Biochemist: This site on NEDD8 combines a hydrophobic patch, charged side chains and stretches of exposed backbone. How does one antibody satisfy all three, when polar groups must give up water to be buried?

The target is: MYIKLTLTGKEIEIDIEPTDKVERIKERVEEKEGIPPQQQRLIYSGKQMNDEKTAADYKIQGGSVLHLVLALRGGCVFHEPGAFTSWH

The starting Fv is: VH: QVQLQESGPGLVKPSETLSLTCTVSGFSVSEYDLHWVRQAPGKGLEWLGVIDQKGLTGYNTPFTSRLTISVDTSKNQFSLKLSSVTAADTAVYYCARDEDLPLDHWGQGTLVTVSS VL: EIVLTQSPDFQSVTPKEKVTITCRASQSISYFLHWYQQKPDQSPKLLIKHASELESGIPSRFSGSGSGTDFTLTINSLEAEDAATYYCQQSIIDPWTFGQGTKLEIK

The predicted pose of the binder on its target:
């Protein structure tokens, strides 16, 4: 099923399964945007999503909209060509 | 009942390490992202950093070389260490819980004075 | 870093009047803006989350509005216990930042 994520000023679409963990959803975002999963917080219906739970646990359906909130985690921002970074 | 409480020395000498512990009750430290915020006397609030549910930390830019946040799940506590302190680090230090992004519960705060 | 600018810095107000405090973000933060009340010698207390959602146990005279860059905290009929400093805070991107604060005093 396809869902949408909003990042400030940008909207992206990803394909997920109801059984996918939130961590897997963050990996799909990394594939598209280059943002490491540890720098992502996903918000659905005003709730921060837990990595260990699944899309089905949050009742996410096709066409659902998630909000992506960016966090600096692990003490270092990934430096890759084309990757999002707040400090380049 | 959700409670957070800061503890630690109220006086720290310049160049030494400020060390504080937040003891929580009513929830497990592993269930929420946990933050430290400080407030210099007569000044506004300054976010210091966070430790997430996986134990990963994020620090505000001025503190990246001096700040360590850690968690002790067996004691249901999380801690702050700030090295090489100066008088500019004199502040009230708060621990706070992150529920769905707002800081919904705060400790009462503890004043730390950096003075010779 | 996202800078939050509150207005006014200070306001002296009469009980029962409507009070409006604004917070402007240096870039869009969607609805990830929260309001806190801090009374002297106390910790901050969450009032409004996600721009407009009233926190449980907070009186209904408090309300929040806005999205994007412009946000407003409203106290519809001010009470004496509302004398405090009010802070906005964004949570869309680390580092989390607070506005400089708005101090309300009772005339």
């Amino acid at each position: 099923m396809y869902i949408k994520l909003t990042l400030t000023g940008k909207e992206i679409e990803i394909d997920i399964e109801p059984t996918d963990k939130v961590e897997r959803i963050k990996e799909r975002v990394e594939e598209k945007e280059g943002i490491p999963p540890q720098q992502q917080r996903l918000i659905y219906s005003g709730k921060q999503m837990n990595d260990e739970k699944t899309a089905a646990d949050y009742k996410i359906q096709g066409g659902s909209v998630l909000h992506l909130v960016l966090a600096l985690r692990g003490g270092c921002v990934f430096h890759e060509p084309g990757a999002f970074t707040s400090w380049h | 009942q959700v409670q957070l409480q800061e503890s630690g020395p109220g006086l720290v000498k310049p160049s030494e390490t400020l060390s504080l512990t937040c003891t929580v009750s009513g929830f497990s430290v592993s269930e929420y992202d946990l933050h430290w915020v400080r407030q210099a006397p007569g000044k506004g609030l300054e976010w210091l950093g966070v430790i997430d549910q996986k134990g990963l930390t994020g620090y505000n830019t001025p503190f990246t070389s001096r700040l360590t946040i850690s968690v002790d799940t067996s004691k249901n506590q999380f801690s702050l260490k700030l090295s090489s302190v100066t008088a500019a680090d004199t502040a009230v230090y708060y621990c706070a819980r992150d529920e769905d992004l707002p800081l919904d519960h705060w400790g009462q705060g503890t004043l730390v004075t950096v003075s010779s | 870093e996202i800078v939050l600018t509150q207005s006014p810095d200070f306001q002296s107000v009469t009980p029962k009047e409507k009070v409006t405090i604004t917070c402007r973000a240096s870039q869009s933060i969607s609805y990830f803006l929260h309001w806190y009340q801090q009374k002297p010698d106390q910790s901050p207390k969450l009032l409004i989350k996600h721009a407009s959602e009233l926190e449980s146990g907070i009186p209904s005279r408090f309300s929040g509005s806005g999205s994007g860059t412009d946000f407003t905290l409203t106290i519809n009929s001010l009470e004496a216990e509302d004398a405090a400093t009010y802070y906005c805070q964004q949570s869309i991107i680390d580092p989390w930042t607070f506005g400089q604060g708005t101090k309300l005093e009772i005339k």

Structural biologist: The structures and binding effects here are all computed, not measured. H: and L: mark the antibody's heavy and light chains, unprefixed residues belong to NEDD8, and numbering is sequential along each chain. Each mutant is built on, and compared with, the best design so far, the incumbent.

Biochemist: What does L:Ser30→Leu/L:Phe32→His do in CDR-L1?

Structural biologist: The serine grazes His67, while the phenylalanine covers Ile43, His67 and Val69. The pair is expected to reduce affinity. No reliable pose emerges, but polar histidine may be a poor cover for that hydrophobic patch.

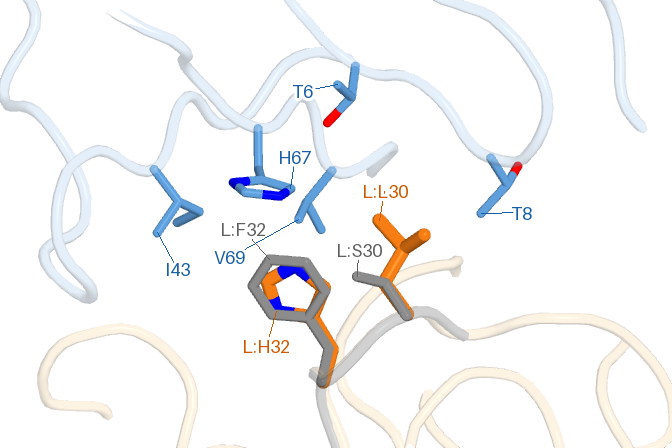
L:Ser30→Leu/L:Phe32→His overlaid on the earlier pose, with old side chains gray, new ones orange, and target residues including Ile43, His67 and Val69 blue. Only one of the repeated predictions is pictured each time, with dashes for its possible hydrogen bonds; the text follows the consensus of the predictions, so the two can differ.

Biochemist: And L:Asp94→Arg/L:Trp96→Arg in CDR-L3?

Structural biologist: The aspartate pairs with Arg73, rests against Ala71 and Leu72, and hydrogen-bonds to the backbone of Leu70 and Leu72. The tryptophan brushes Arg41. Predicted affinity is lower. The geometry is uncertain, though repulsion from the two target arginines is plausible.

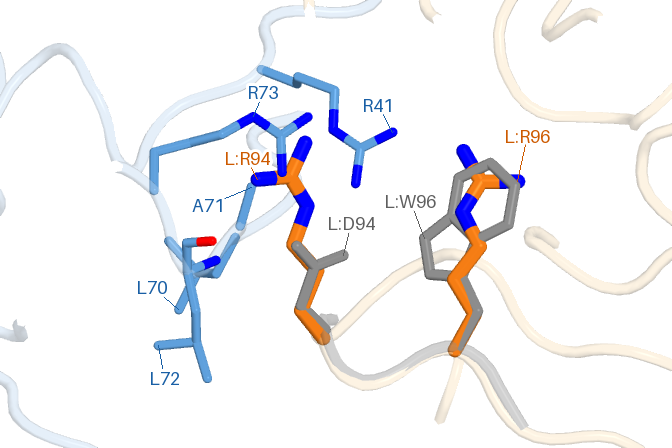
L:Asp94→Arg/L:Trp96→Arg overlaid on the earlier pose beside Arg41, Leu72 and Arg73.

Biochemist: What about H:Val50→Glu/H:Asp100→Tyr?

Structural biologist: The CDR-H2 valine leans on Arg73. The CDR-H3 aspartate forms a salt bridge with Lys47 and a hydrogen bond to the Gln48 backbone. This mutant is predicted to be harmful. Its contacts are unresolved, but tyrosine lacks the charge to pair with Lys47, which may contribute.

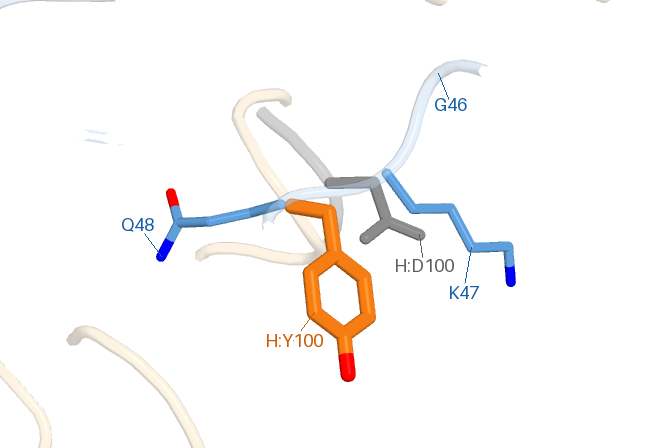
H:Asp100→Tyr with Gly46, Lys47 and Gln48.

Biochemist: How does H:Leu56→Phe/L:Asp94→Asn fare?

Structural biologist: The CDR-H2 leucine lies against Gln38, and the aspartate is that same partner of Arg73. Together the mutations are predicted to be damaging. With no dependable pose, I can only suspect the lost negative charge, or the added bulk.

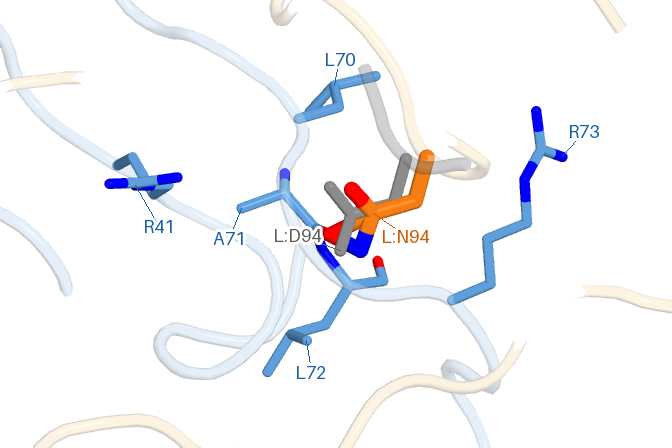
L:Asp94→Asn with Arg41 and Leu70 through Arg73.

Biochemist: And H:Asp52→Glu/L:Phe32→Val?

Structural biologist: This CDR-H2 aspartate just reaches Arg73, and the phenylalanine sits on the Ile43 patch. Predicted affinity is lower. The mutant cannot be placed with confidence, but valine probably covers less of the patch than an aromatic ring.

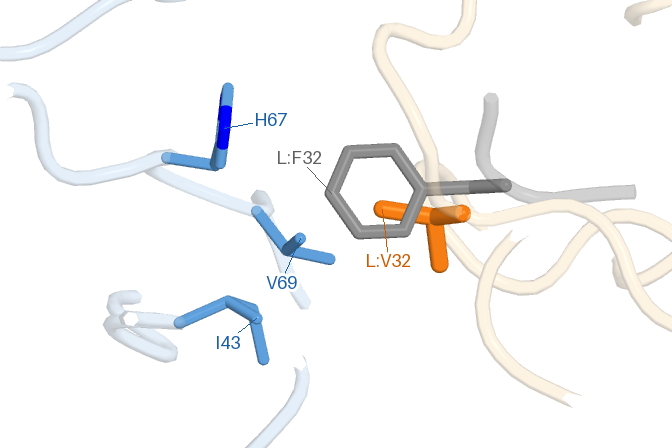
L:Phe32→Val with Ile43, His67 and Val69.

Biochemist: What happens with H:Thr57→Val?

Structural biologist: The threonine, in CDR-H2, shares a main-chain hydrogen bond with Gly74. The mutation is predicted to be tolerated, without a gain, so the incumbent stays. Valine only skims Leu72, Arg73 and Gly74, suggesting that the bond contributes little.

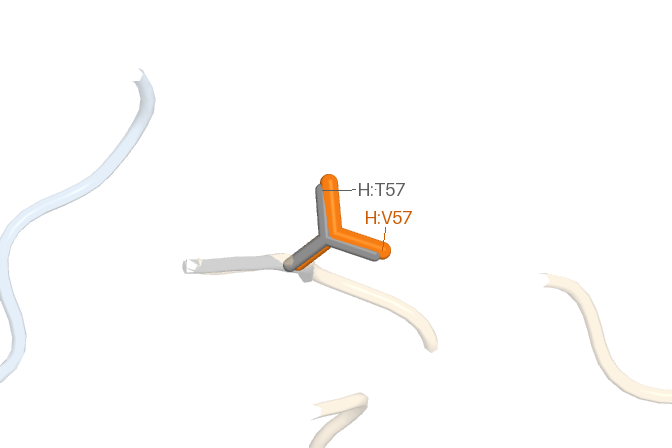
H:Thr57→Val, with no target residue close enough to draw.

Biochemist: And L:Tyr31→Ile/L:Ser91→Ala?

Structural biologist: The CDR-L1 tyrosine has no consistent partner, and the CDR-L3 serine hardly meets Val69. Predicted affinity is about the same, so neither mutation is kept. Isoleucine and alanine remain just as peripheral, which probably explains the indifference.

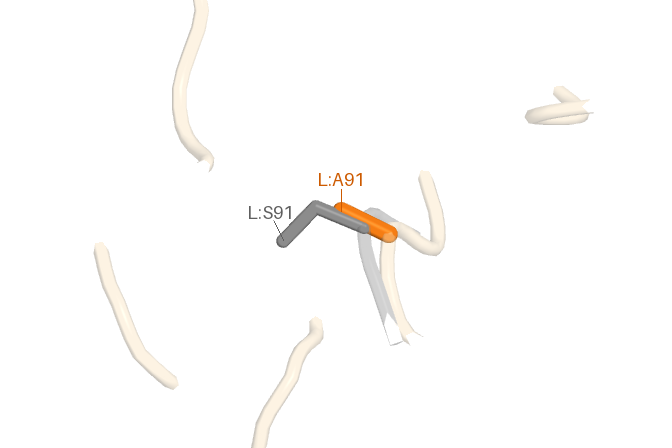
L:Ser91→Ala, with no target residue within drawing range.

Biochemist: What about L:Asp94→Glu?

Structural biologist: The aspartate runs along Leu70 through Arg73. Its replacement is expected to enhance affinity greatly, and this mutant becomes the incumbent. Glutamate keeps the same contacts, while L:Ile92 now meets Leu7 and L:Pro95 meets Leu72. The extra methylene may let the loop settle better while preserving the salt bridge.

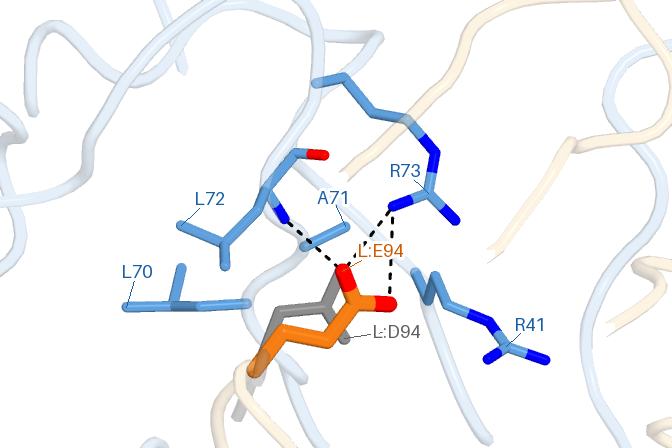
L:Asp94→Glu with Arg41 and Leu70 through Arg73.

Biochemist: How does H:Gly58→Asn/H:Asp98→Glu compare?

Structural biologist: The CDR-H2 glycine lightly touches Leu72 and Arg73, and the CDR-H3 aspartate pairs with Arg41. Predicted affinity is far lower. Glutamate retains that pairing, asparagine presses on Leu72 and Arg73 and bonds to the Leu72 backbone, and H:Val50 contacts Arg73. However, L:Ile92 and L:Glu94 lose their main-chain bonds to Leu70, and L:Ile92 leaves Leu7. The new contacts may come at the price of pulling the target strand away from CDR-L3.

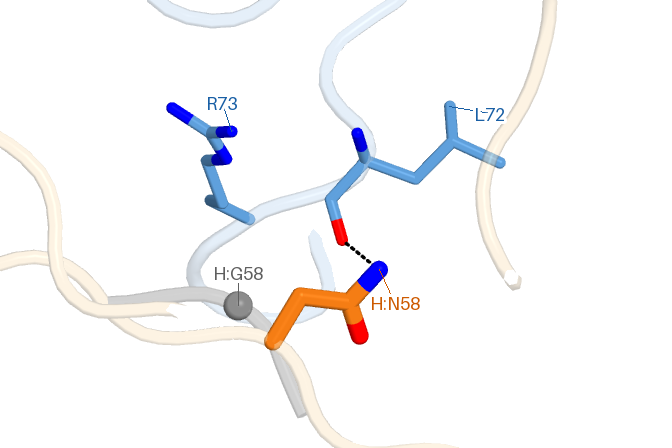
H:Gly58→Asn with Leu72 and Arg73.

Biochemist: And H:Leu34→Asn/L:Ile92→Thr?

Structural biologist: The CDR-H1 leucine makes no lasting target contact. The isoleucine rests on Leu7 and Thr8 and bonds through its backbone to Leu70. The pair is predicted to be helpful, and both mutations carry forward. Asparagine also lacks a partner, while threonine keeps the backbone bond but gives up the packing. These contacts don't explain the gain.

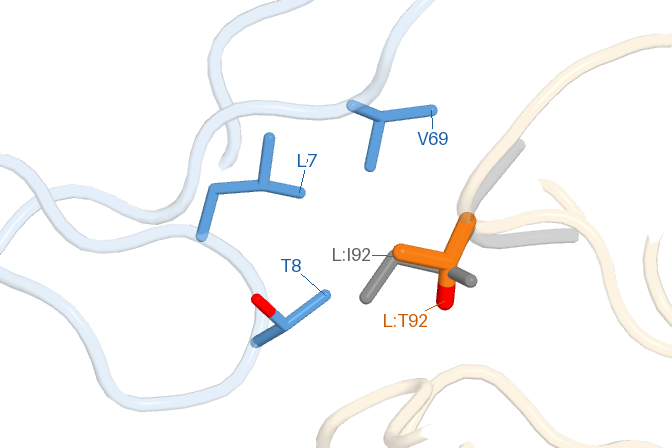
L:Ile92→Thr with Leu7, Thr8 and Val69.

Biochemist: What does H:Leu56→Glu/H:Gly58→Gln do?

Structural biologist: In the incumbent, the leucine lies against Gln38 and Arg73, and the glycine grazes Leu72 and Arg73. The combination is predicted to be severely damaging. No trustworthy pose results. Both mutants replacing this glycine suffer, hinting that a side chain fits poorly there, although neither changes it alone.

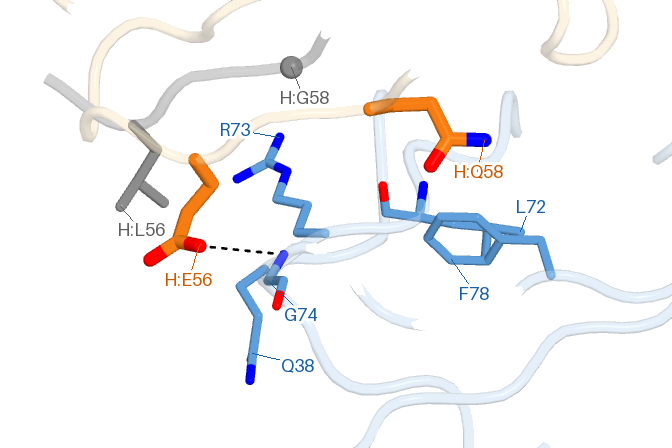
H:Leu56→Glu/H:Gly58→Gln with Gln38, Leu72, Arg73 and Gly74.

Biochemist: And H:Asp98→Glu/L:Ser30→Asp?

Structural biologist: H:Asp98 pairs with Arg41, and the serine brushes Thr8 and His67. Predicted affinity is higher, making this the incumbent. Glutamate holds on to Arg41, while L:Asp30 nestles against Thr8 and hydrogen-bonds to the backbone of Thr8 and Gly9. A carboxylate accepts bonds well from exposed backbone amides, which may outweigh the loss of H:Asp33's salt bridge to Arg73, though either mutation could contribute. Since H:Glu98 is acceptable here, its earlier partner, H:Asn58, looks the likelier culprit in that mutant.

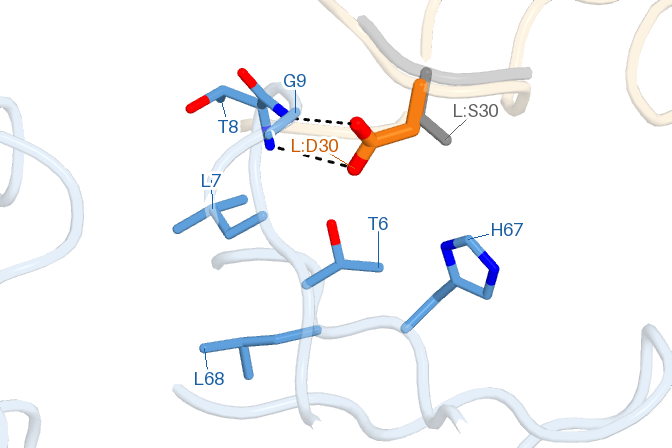
L:Ser30→Asp with Thr8, Gly9 and His67.

Biochemist: What about L:Ser91→Met?

Structural biologist: The serine only just reaches Val69. The mutation is expected to reduce affinity sharply. Methionine hardly touches Val69 either, but L:Trp96 gains contact there and L:Pro95 loses Leu72. Since alanine is predicted to be harmless in the earlier pair, the trouble may be bulk that reshapes CDR-L3.

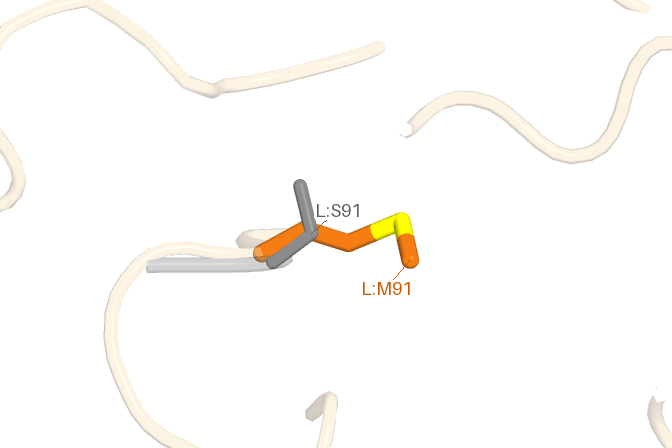
L:Ser91→Met, with no target residue near enough to show.

Biochemist: How does L:Asp30→Ser/L:Thr92→Ala fare?

Structural biologist: The aspartate bonds to the backbone of Thr8 and Gly9, and the threonine to that of Leu70. Predicted affinity is lower. Alanine preserves the Leu70 bond, but serine merely grazes His67. That supports a role for L:Asp30, without excluding one for the threonine side chain.

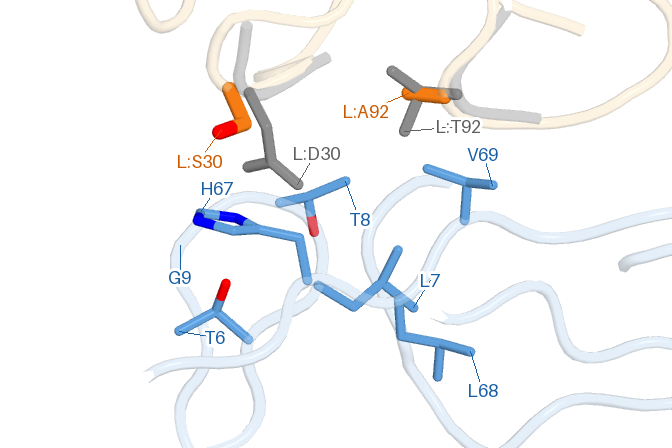
L:Asp30→Ser/L:Thr92→Ala with Thr8, Gly9, His67 and Val69.

Biochemist: And L:Thr92→Tyr?

Structural biologist: The threonine's contact is its main-chain bond to Leu70. This change is predicted to be very harmful. Tyrosine keeps that bond, lies against Thr8 and bonds to its backbone, and H:Leu56 picks up Arg73. Meanwhile, L:Ser28 and L:Asp30 lose their hold on Thr8. The large ring seems to displace better interactions than it supplies.

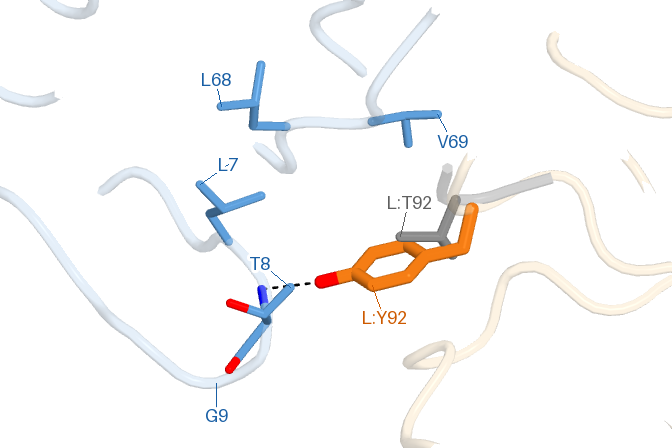
L:Thr92→Tyr with Leu7, Thr8, Gly9 and Val69.

Biochemist: What happens with H:Asp100→Ala?

Structural biologist: The aspartate lies against Lys47, pairs with its charge and bonds to the Gln48 backbone. Predicted affinity is much lower. Alanine only skims Gly46 and Gln48, and new Arg73 contacts from H:Asp33, H:Asp52 and H:Leu56 do not compensate. As a lone mutation, it points to this carboxylate as an anchor.

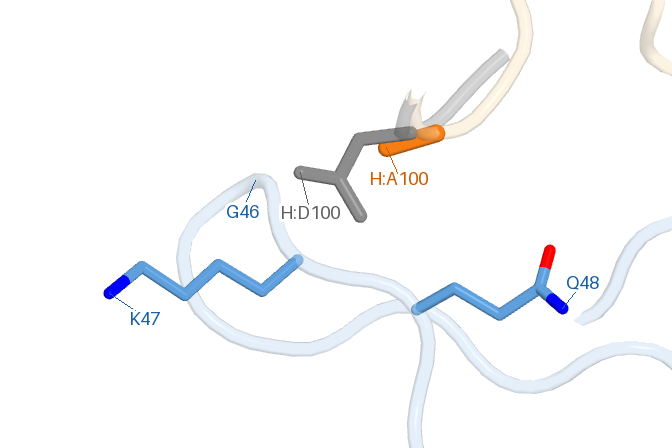
H:Asp100→Ala with Gly46, Lys47 and Gln48.

Biochemist: Which design comes out best overall?

Structural biologist: The one carrying H:Leu34→Asn/H:Asp98→Glu/L:Ser30→Asp/L:Ile92→Thr/L:Asp94→Glu. Its predicted affinity is far higher than the starting antibody's, and its interface is modelled with confidence.

Its sequence is: VH: QVQLQESGPGLVKPSETLSLTCTVSGFSVSEYDNHWVRQAPGKGLEWLGVIDQKGLTGYNTPFTSRLTISVDTSKNQFSLKLSSVTAADTAVYYCAREEDLPLDHWGQGTLVTVSS VL: EIVLTQSPDFQSVTPKEKVTITCRASQSIDYFLHWYQQKPDQSPKLLIKHASELESGIPSRFSGSGSGTDFTLTINSLEAEDAATYYCQQSTIEPWTFGQGTKLEIK

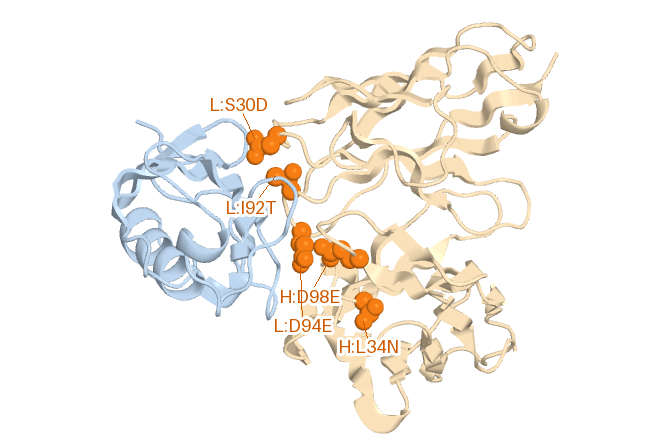
The final complex, with NEDD8 pale blue, the antibody pale orange, and side chains that differ from the start as orange spheres.

Biochemist: So what does this target want from a binder?

Structural biologist: The predictions favor a hydrophobic center ringed by carboxylates. L:Phe32 and H:Leu101 cover Ile43 and Val69. Around them, H:Asp100 pairs with Lys47, L:Glu94 and H:Asp52 with Arg73, and H:Asp33 and H:Glu98 with Arg41, while H:Lys54 supplies the opposite charge for Asp51. The clearest evidence is for aspartate at H:100 and the longer glutamate at L:94. Exposed target backbone finds partners too: L:Asp30 at Thr8 and Gly9, and the main chain of L:Thr92 and L:Glu94 at Leu70.

The predictions argue against removing the anchoring acids or putting large side chains at L:91 and L:92. Less certainly, they argue against replacing L:Phe32 or H:Gly58. Above all, they disfavor an added contact that costs neighboring residues their bonds to the target's backbone.